The target was the anti-adapter protein IraM from Enterobacteriaceae: MEWIVIDTVICSSSGITFSTVWNKIKLILWYQSDVFLPPGSTFTPINSGIIMNNKQIPLTIYNVTPFNKRFWYLIKNNKDCPGKSVKTKSICPNNQCMLTICPYGLYK

The starting binder was a nanobody (VHH): QVQLQESGGGLVQAGGSLRLSCAASGYTISRGFMGWYRQAPGKEREFVAAIDSFGVTDYADSVKGRFTISRDNAKNTVYLQMNSLKPEDTAVYYCAALNISILSFAYWGQGTQVTVSS

Predicted structure:
Amino acid sequence: MEWIVIDTVICSSSGITFSTVWNKIKLILWYQSDVFLPPGSTFTPINSGIIMNNKQIPLTIYNVTPFNKRFWYLIKNNKDCPGKSVKTKSICPNNQCMLTICPYGLYK
Amino acid sequence: QVQLQESGGGLVQAGGSLRLSCAASGYTISRGFMGWYRQAPGKEREFVAAIDSFGVTDYADSVKGRFTISRDNAKNTVYLQMNSLKPEDTAVYYCAALNISILSFAYWGQGTQVTVSS
């Protein structure tokens, strides 16, 4: 089952990467990986990461959300990830996020 | 062991409404990613609606404005409110839950039939 990467944004300050991906449904993946997933690339998810270009690449998925144009626009314009503008009592949408602060002010 | 059980299907006149329910066990809906899919005879299964752990929803274009996905975390149950039903909505409706680790809807209910007469 192959997924297509539409767009990818890296939050360098938190190490969280966001990709919009497509396979009959459009999703936003919240993940950590040492490998950048370029737009147009394809991959197959597996338990330990993904398979891309016949190579197994480690990748940890923190969360999956439906695609939302407004949310994606905010992610692209805030490349320093969720902790940029909100402190204390801000909770990342991903229950397993290593950050205590989400850039959009959402609770856990 | 994850189990999903749909209910609420039936026969309805065009323009009518139905509410589907999906009760889950072994999967915590409030922390998960849930979806509704449907399959008409001779067609591929298609996406209808989804709700994530934050309550954020998404819909197929063909059902936007007519269908609403919701959930009751205390009952561990997801709902699909279907309004303004059309004959094209006739299908078996499936509840599905995402296994995030493999990005796959790994858990499915047995489905519930919805039939919309003209």
């Amino acid at each position: 089952m192959e997924w297509i990467v539409i767009d990818t944004v890296i939050c360098s300050s938190s190490g969280i990467t966001f990709s919009t991906v497509w396979n009959k449904i459009k999703l936003i993946l919240w993940y950590q990986s040492d490998v950048f997933l370029p737009p147009g690339s394809t991959f197959t998810p597996i338990n330990s990461g993904i398979i891309m270009n016949n190579k197994q690449i480690p990748l940890t998925i923190y969360n999956v959300t439906p695609f939302n144009k407004r949310f994606w626009y905010l992610i692209k314009n805030n490349k320093d990830c969720p902790g940029k503008s909100v402190k204390t009592k801000s909770i990342c949408p991903n229950n397993q996020c290593m950050l205590t602060i989400c850039p959009y002010g959402l609770y856990k | 062991q994850v189990q999903l059980q749909e209910s609420g299907g039936g026969l309805v006149q065009a323009g009518g409404s139905l509410r589907l329910s999906c009760a889950a066990s072994g999967y915590t809906i409030s922390r998960g990613f849930m979806g509704w899919y449907r399959q008409a005879p001779g067609k591929e299964r298609e996406f209808v609606a989804a709700i994530d752990s934050f309550g954020v929803t998404d819909y197929a274009d063909s059902v936007k404005g007519r269908f609403t996905i919701s959930r009751d975390n205390a009952k561990n149950t997801v709902y699909l409110q279907m309004n303004s039903l059309k004959p094209e909505d006739t299908a078996v409706y499936y509840c599905a839950a995402l296994n995030i680790s493999i990005l796959s809807f790994a858990y499915w209910g047995q489905g519930t039939q919805v039939t919309v007469s003209s």

The site was a largely hydrophobic stretch of IraM strands and neighbouring loops. Binder F33 in CDR1 lay against target L27, V64, T65 and P66, with CDR2 alongside at T65 and P66. In CDR3, L98 and I100 met target V64, while L103 reached a patch including target W3, L29, F43 and P45. Numbering runs sequentially along each chain, not by an antibody scheme, and all mutations are in the binder. Every structure and outcome here was computed, and none was measured.

## Round 1: D52N

D52N in CDR2 was predicted to give a better binder. The aspartate had rested against target T65 and P66. Asparagine kept both contacts and added a hydrogen bond to the backbone of target V64. An amide can donate a hydrogen bond where a carboxylate cannot, and costs less to bury, which plausibly explained the gain. This design became the incumbent.

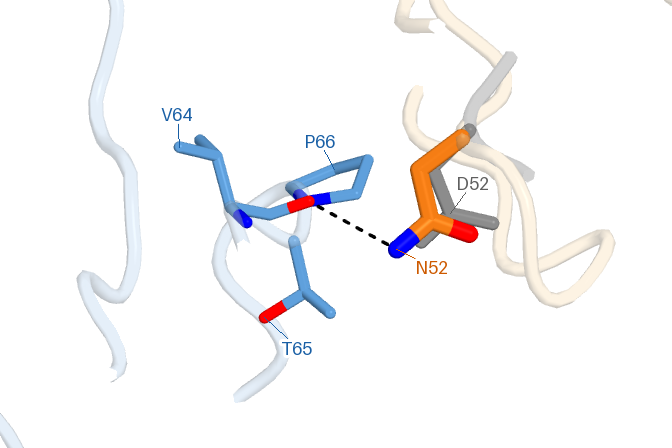
D52N beside target V64, T65 and P66, with the old side chain gray, the new one orange and target residues blue. Here and below, any dashes link polar atoms that lie close in one sampled model; a bond that most other predictions lack is treated as absent in the text.

## Round 2: F33M

The model said F33M greatly weakened the interface. The phenylalanine had spanned target L27, V64, T65 and P66, and the methionine variant could not be placed reliably. With the surrounding residues as they were, a flexible chain apparently could not replace the broad ring.

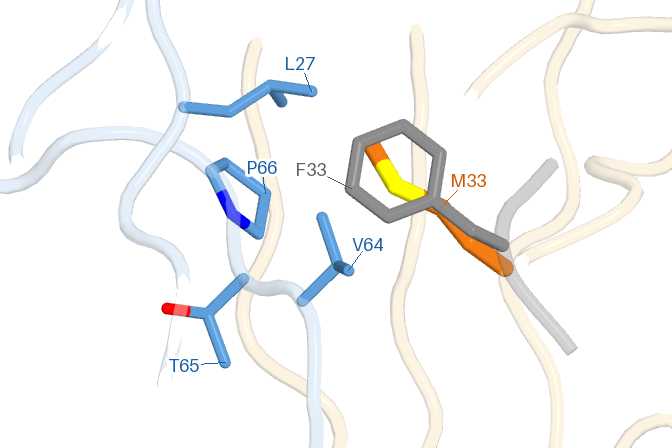
F33M with target L27, V64, T65 and P66.

## Round 3: F33M, F54L, I102S

With F33M, F54L and I102S installed, the nanobody was expected to be a far inferior binder. In the incumbent, F54 had touched target W30, N63 and I101, and binder I102 had touched target I46 and N47. No dependable complex emerged. F33M alone had already done comparable damage, so this said little about the other two.

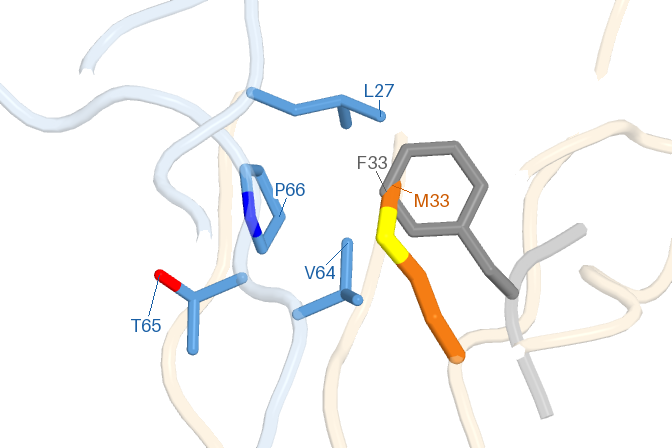
F33M, one of the three mutations, near target L27, V64, T65 and P66.

## Round 4: S53N, I102A

If S53N and I102A were made, the prediction ran, binding would be compromised. Binder S53 had hydrogen-bonded to target N63, whereas the asparagine found no steady partner. Shortening I102 to alanine kept target N47 but lost I46. The nanobody also sat differently, so neither mutation could be blamed alone.

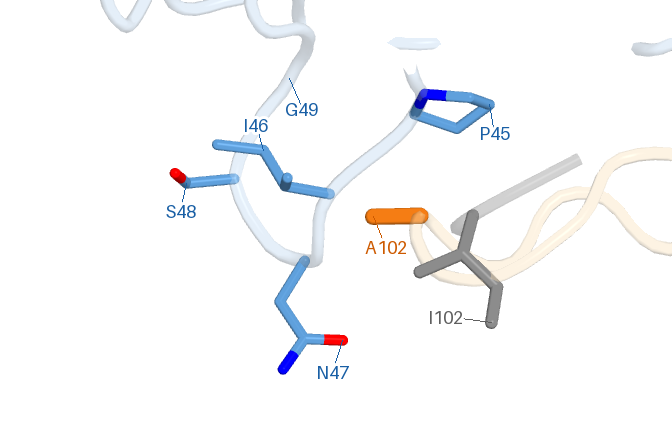
I102A beside target P45, I46, N47, S48 and G49.

## Round 5: S53N

S53N by itself was predicted to make a worse binder. The asparagine preserved serine's hydrogen bond to target N63, but neighbouring binder F54 lost its contact with that residue. The longer side chain may have crowded the phenylalanine.

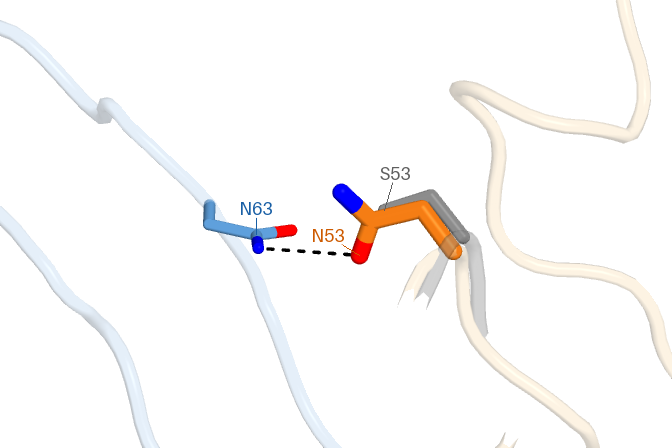
S53N next to target N63.

## Round 6: D58S

According to the model, D58S left the interface about as strong as before. Serine kept the aspartate's contact with target P66 and added a hydrogen bond to the backbone of target F67. Binder A50 also reached P66, while binder F54 lost target I101. Gains and losses may have cancelled, and the incumbent stayed.

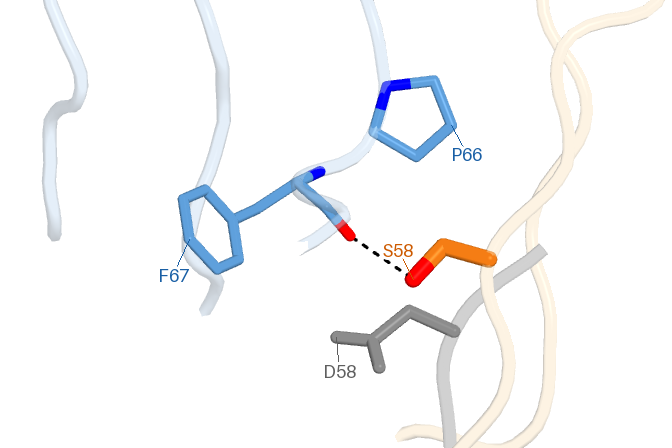
D58S with target P66 and F67.

## Round 7: F33I, N52Y, F54V

Carrying F33I, N52Y and F54V, the binder was predicted to be much poorer, and its position on IraM became uncertain. Tyrosine replaced the small amide that had bonded to target V64, while beta-branched residues replaced the rings facing target L27 and W30. Any of these could have spoiled the fit.

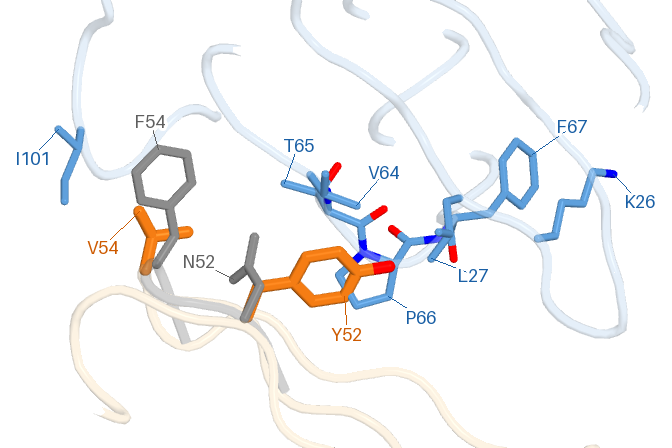
N52Y and F54V laid onto the earlier design's pose, near target L27, V64, T65, P66 and I101.

## Round 8: F33V, F54L, I100L

Were F33V, F54L and I100L made, computed binding would suffer badly. There was no trustworthy structure to inspect. Valine offered much less surface than the ring at binder position 33, and leucine at 100 moved the branch point of a side chain that had fitted against target I61 and V64, but the effects could not be separated.

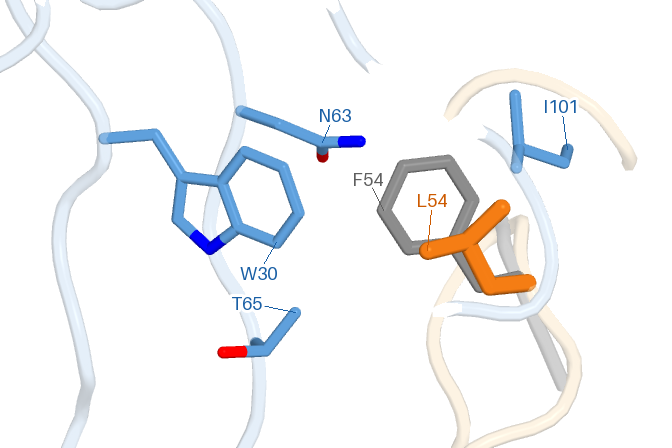
F54L overlaid on the earlier design's pose, with target W30, N63, T65 and I101.

## Round 9: F54Q, I100M, L103I

The prediction for F54Q, I100M and L103I was a far worse binder, with no settled placement. Binder L103 had nestled among target W3, L29, F43, P45 and I61, where even an isomer might fit poorly. Putting polar glutamine by target W30, or flexible methionine by I61 and V64, could equally have contributed.

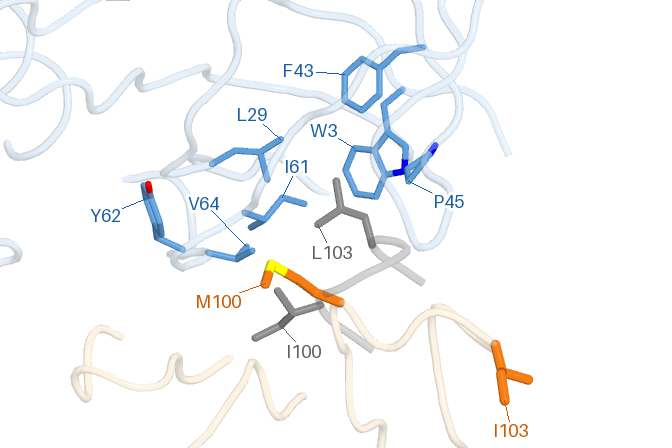
L103I and I100M laid onto the earlier design's pose, among target W3, L29, F43, P45, I61 and V64.

## Round 10: F54Y, D58E, S101D

The model said F54Y, D58E and S101D weakened the interface severely. They added a hydroxyl near target W30, a longer acid by P66, and a charge where serine had only grazed target P45, I46 and N47. Without a reliable complex, the cause remained open.

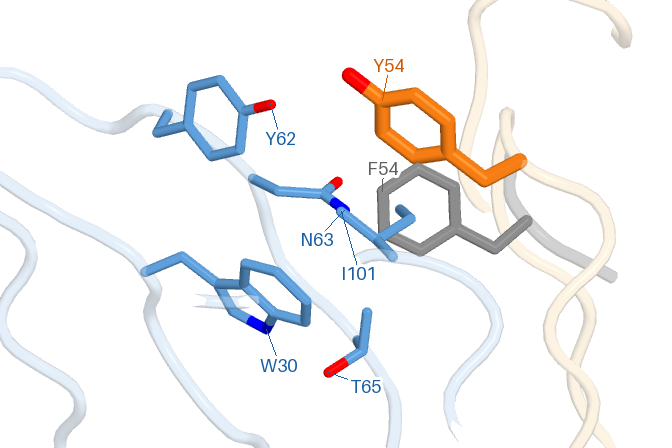
F54Y with target W30, Y62, N63, T65 and I101.

## Round 11: V56I, S101D

With V56I and S101D in place, an inferior binder was expected. Binder position 56 traded target P66 for T65 and F71, and binder I100 gained target N63. The aspartate, like the serine, only brushed target P45, I46 and N47. These contacts did not explain the decline.

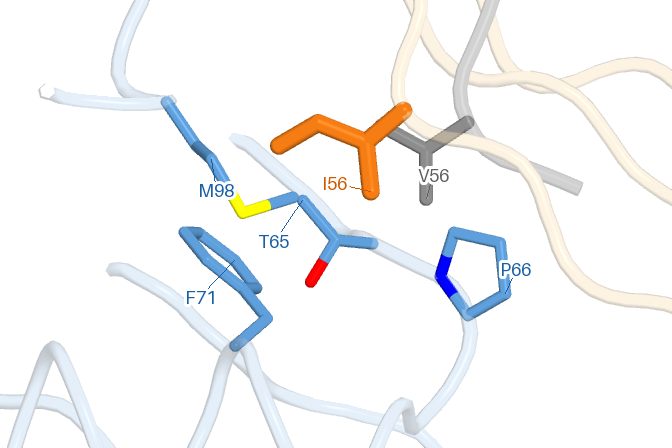
V56I near target T65, P66, F71 and M98.

## Round 12: L98F

If L98F were made, modelled binding would be heavily compromised. This CDR3 leucine had leaned on target V64, and the variant gave no credible bound arrangement. Since binder F33 also touched V64, a second ring may have overfilled that space.

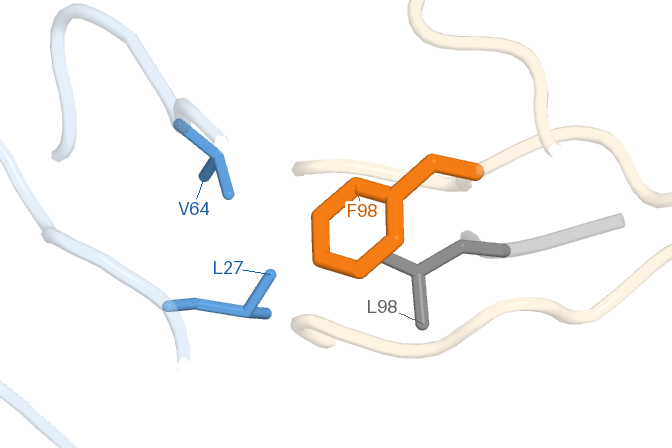
L98F beside target L27 and V64.

## Round 13: F54L, D58S

F54L with D58S was computed to make a better binder. Leucine kept the ring's contacts with target W30 and I101 but released N63. Serine again touched target P66 and bonded to the F67 backbone. Binder A50 gained target P66 and binder F105 gained target I25, while binder I102 lost target N47.

Because D58S alone had been neutral, the benefit presumably came from leucine or from the pairing. Both joined D52N in the new incumbent.

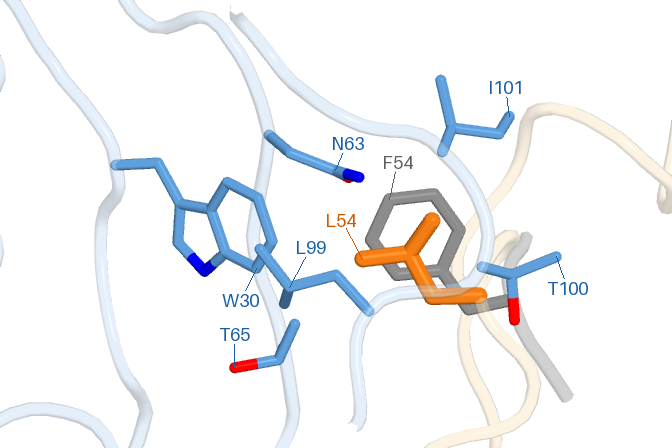
F54L with target W30, N63, T65, L99, T100 and I101.

## Round 14: S58G, L98T, L103H

In the model, S58G, L98T and L103H sharply weakened the interface and left the binding mode unresolved. Glycine removed the hydroxyl by target F67, while threonine and histidine brought polar groups to where leucines had met target V64 and the W3/L29 patch. Lost hydrophobic packing was a reasonable guess.

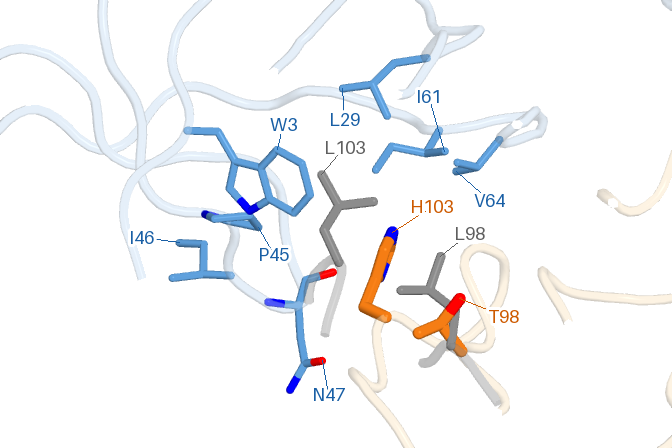
L103H and L98T overlaid on the earlier design's pose, near target W3, L29, P45, I61 and V64.

## Round 15: L98F, S101W, L103I

With L98F, S101W and L103I installed, the binder was predicted to be far inferior. No convincing complex was found. The variant again put a second ring near binder F33, added bulk by target I46 and reshaped the side chain facing target L29, so there were several suspects.

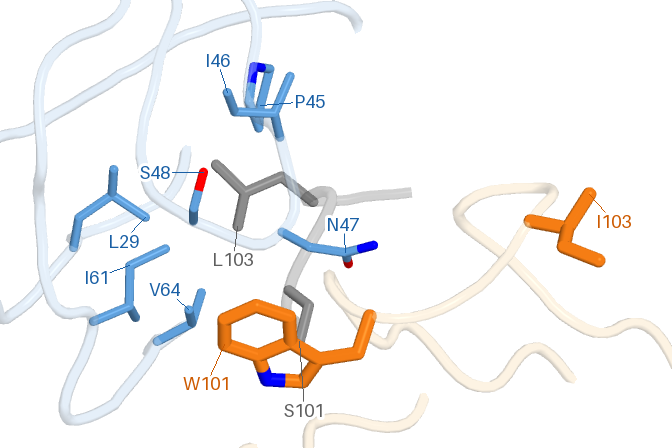
L103I and S101W laid onto the earlier design's pose, by target L29, P45, I46, N47 and I61.

## Round 16: F33M, S53N, L98F

If F33M, S53N and L98F were made together, predicted binding would improve. Binder M33 kept target L27 and P66 but gave up V64 and T65, while binder F98 held V64 and added L27. Binder N53 retained the hydrogen bond to target N63. Elsewhere, binder V56 gained target N68, binder I100 gained N63, and binder L103 lost target F43.

Each mutation had been harmful when added alone to the earlier D52N design. A likely reading was that positions 33 and 98 compensated, with methionine making room for a ring supplied from CDR3. Likewise, N53 may have fitted better beside L54 than beside F54. Neither pairing was isolated, and all three mutations were carried forward.

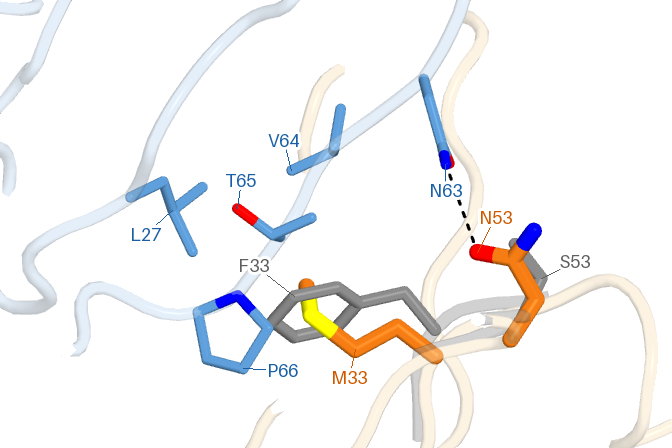
F33M and S53N with target L27, N63, V64, T65 and P66.

## The resulting design

The best design combined F33M, D52N, S53N, F54L, D58S and L98F. It was predicted to bind far better than the start, with moderate confidence in its interface.

Its sequence was: QVQLQESGGGLVQAGGSLRLSCAASGYTISRGMMGWYRQAPGKEREFVAAINNLGVTSYADSVKGRFTISRDNAKNTVYLQMNSLKPEDTAVYYCAAFNISILSFAYWGQGTQVTVSS

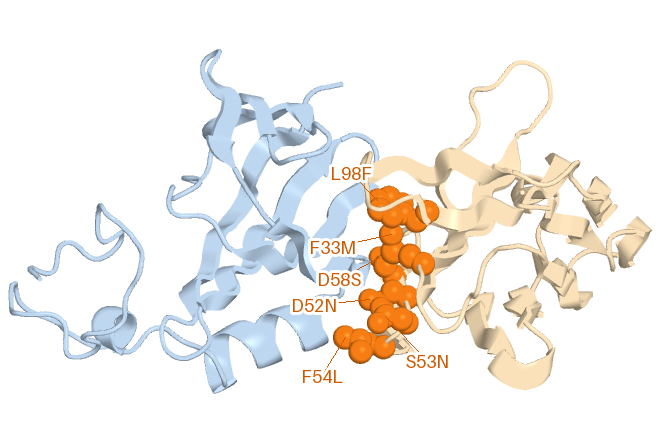
The final complex, with IraM pale blue, the binder pale orange and side chains that differ from the start as orange spheres.

The predictions favored hydrophobic cover over target L27, V64 and P66, with one aromatic ring between binder positions 33 and 98: either F33 with L98, or M33 with F98. Every variant with two rings there, or none, fared far worse.

In CDR2 they favored small, neutral hydrogen bonders, above all N52 against the target V64 backbone, accompanied by S58 at the F67 backbone and serine or asparagine at 53 facing target N63. Leucine at 54 suited target W30. In CDR3, I100 and L103 covered the hydrophobic surface around target I61 and looked worth keeping, although they were only ever changed alongside other residues.

The choices to avoid were aspartate at 52, N53 beside F54 and, more tentatively, aspartate at 101 or polar side chains at 98 and 103.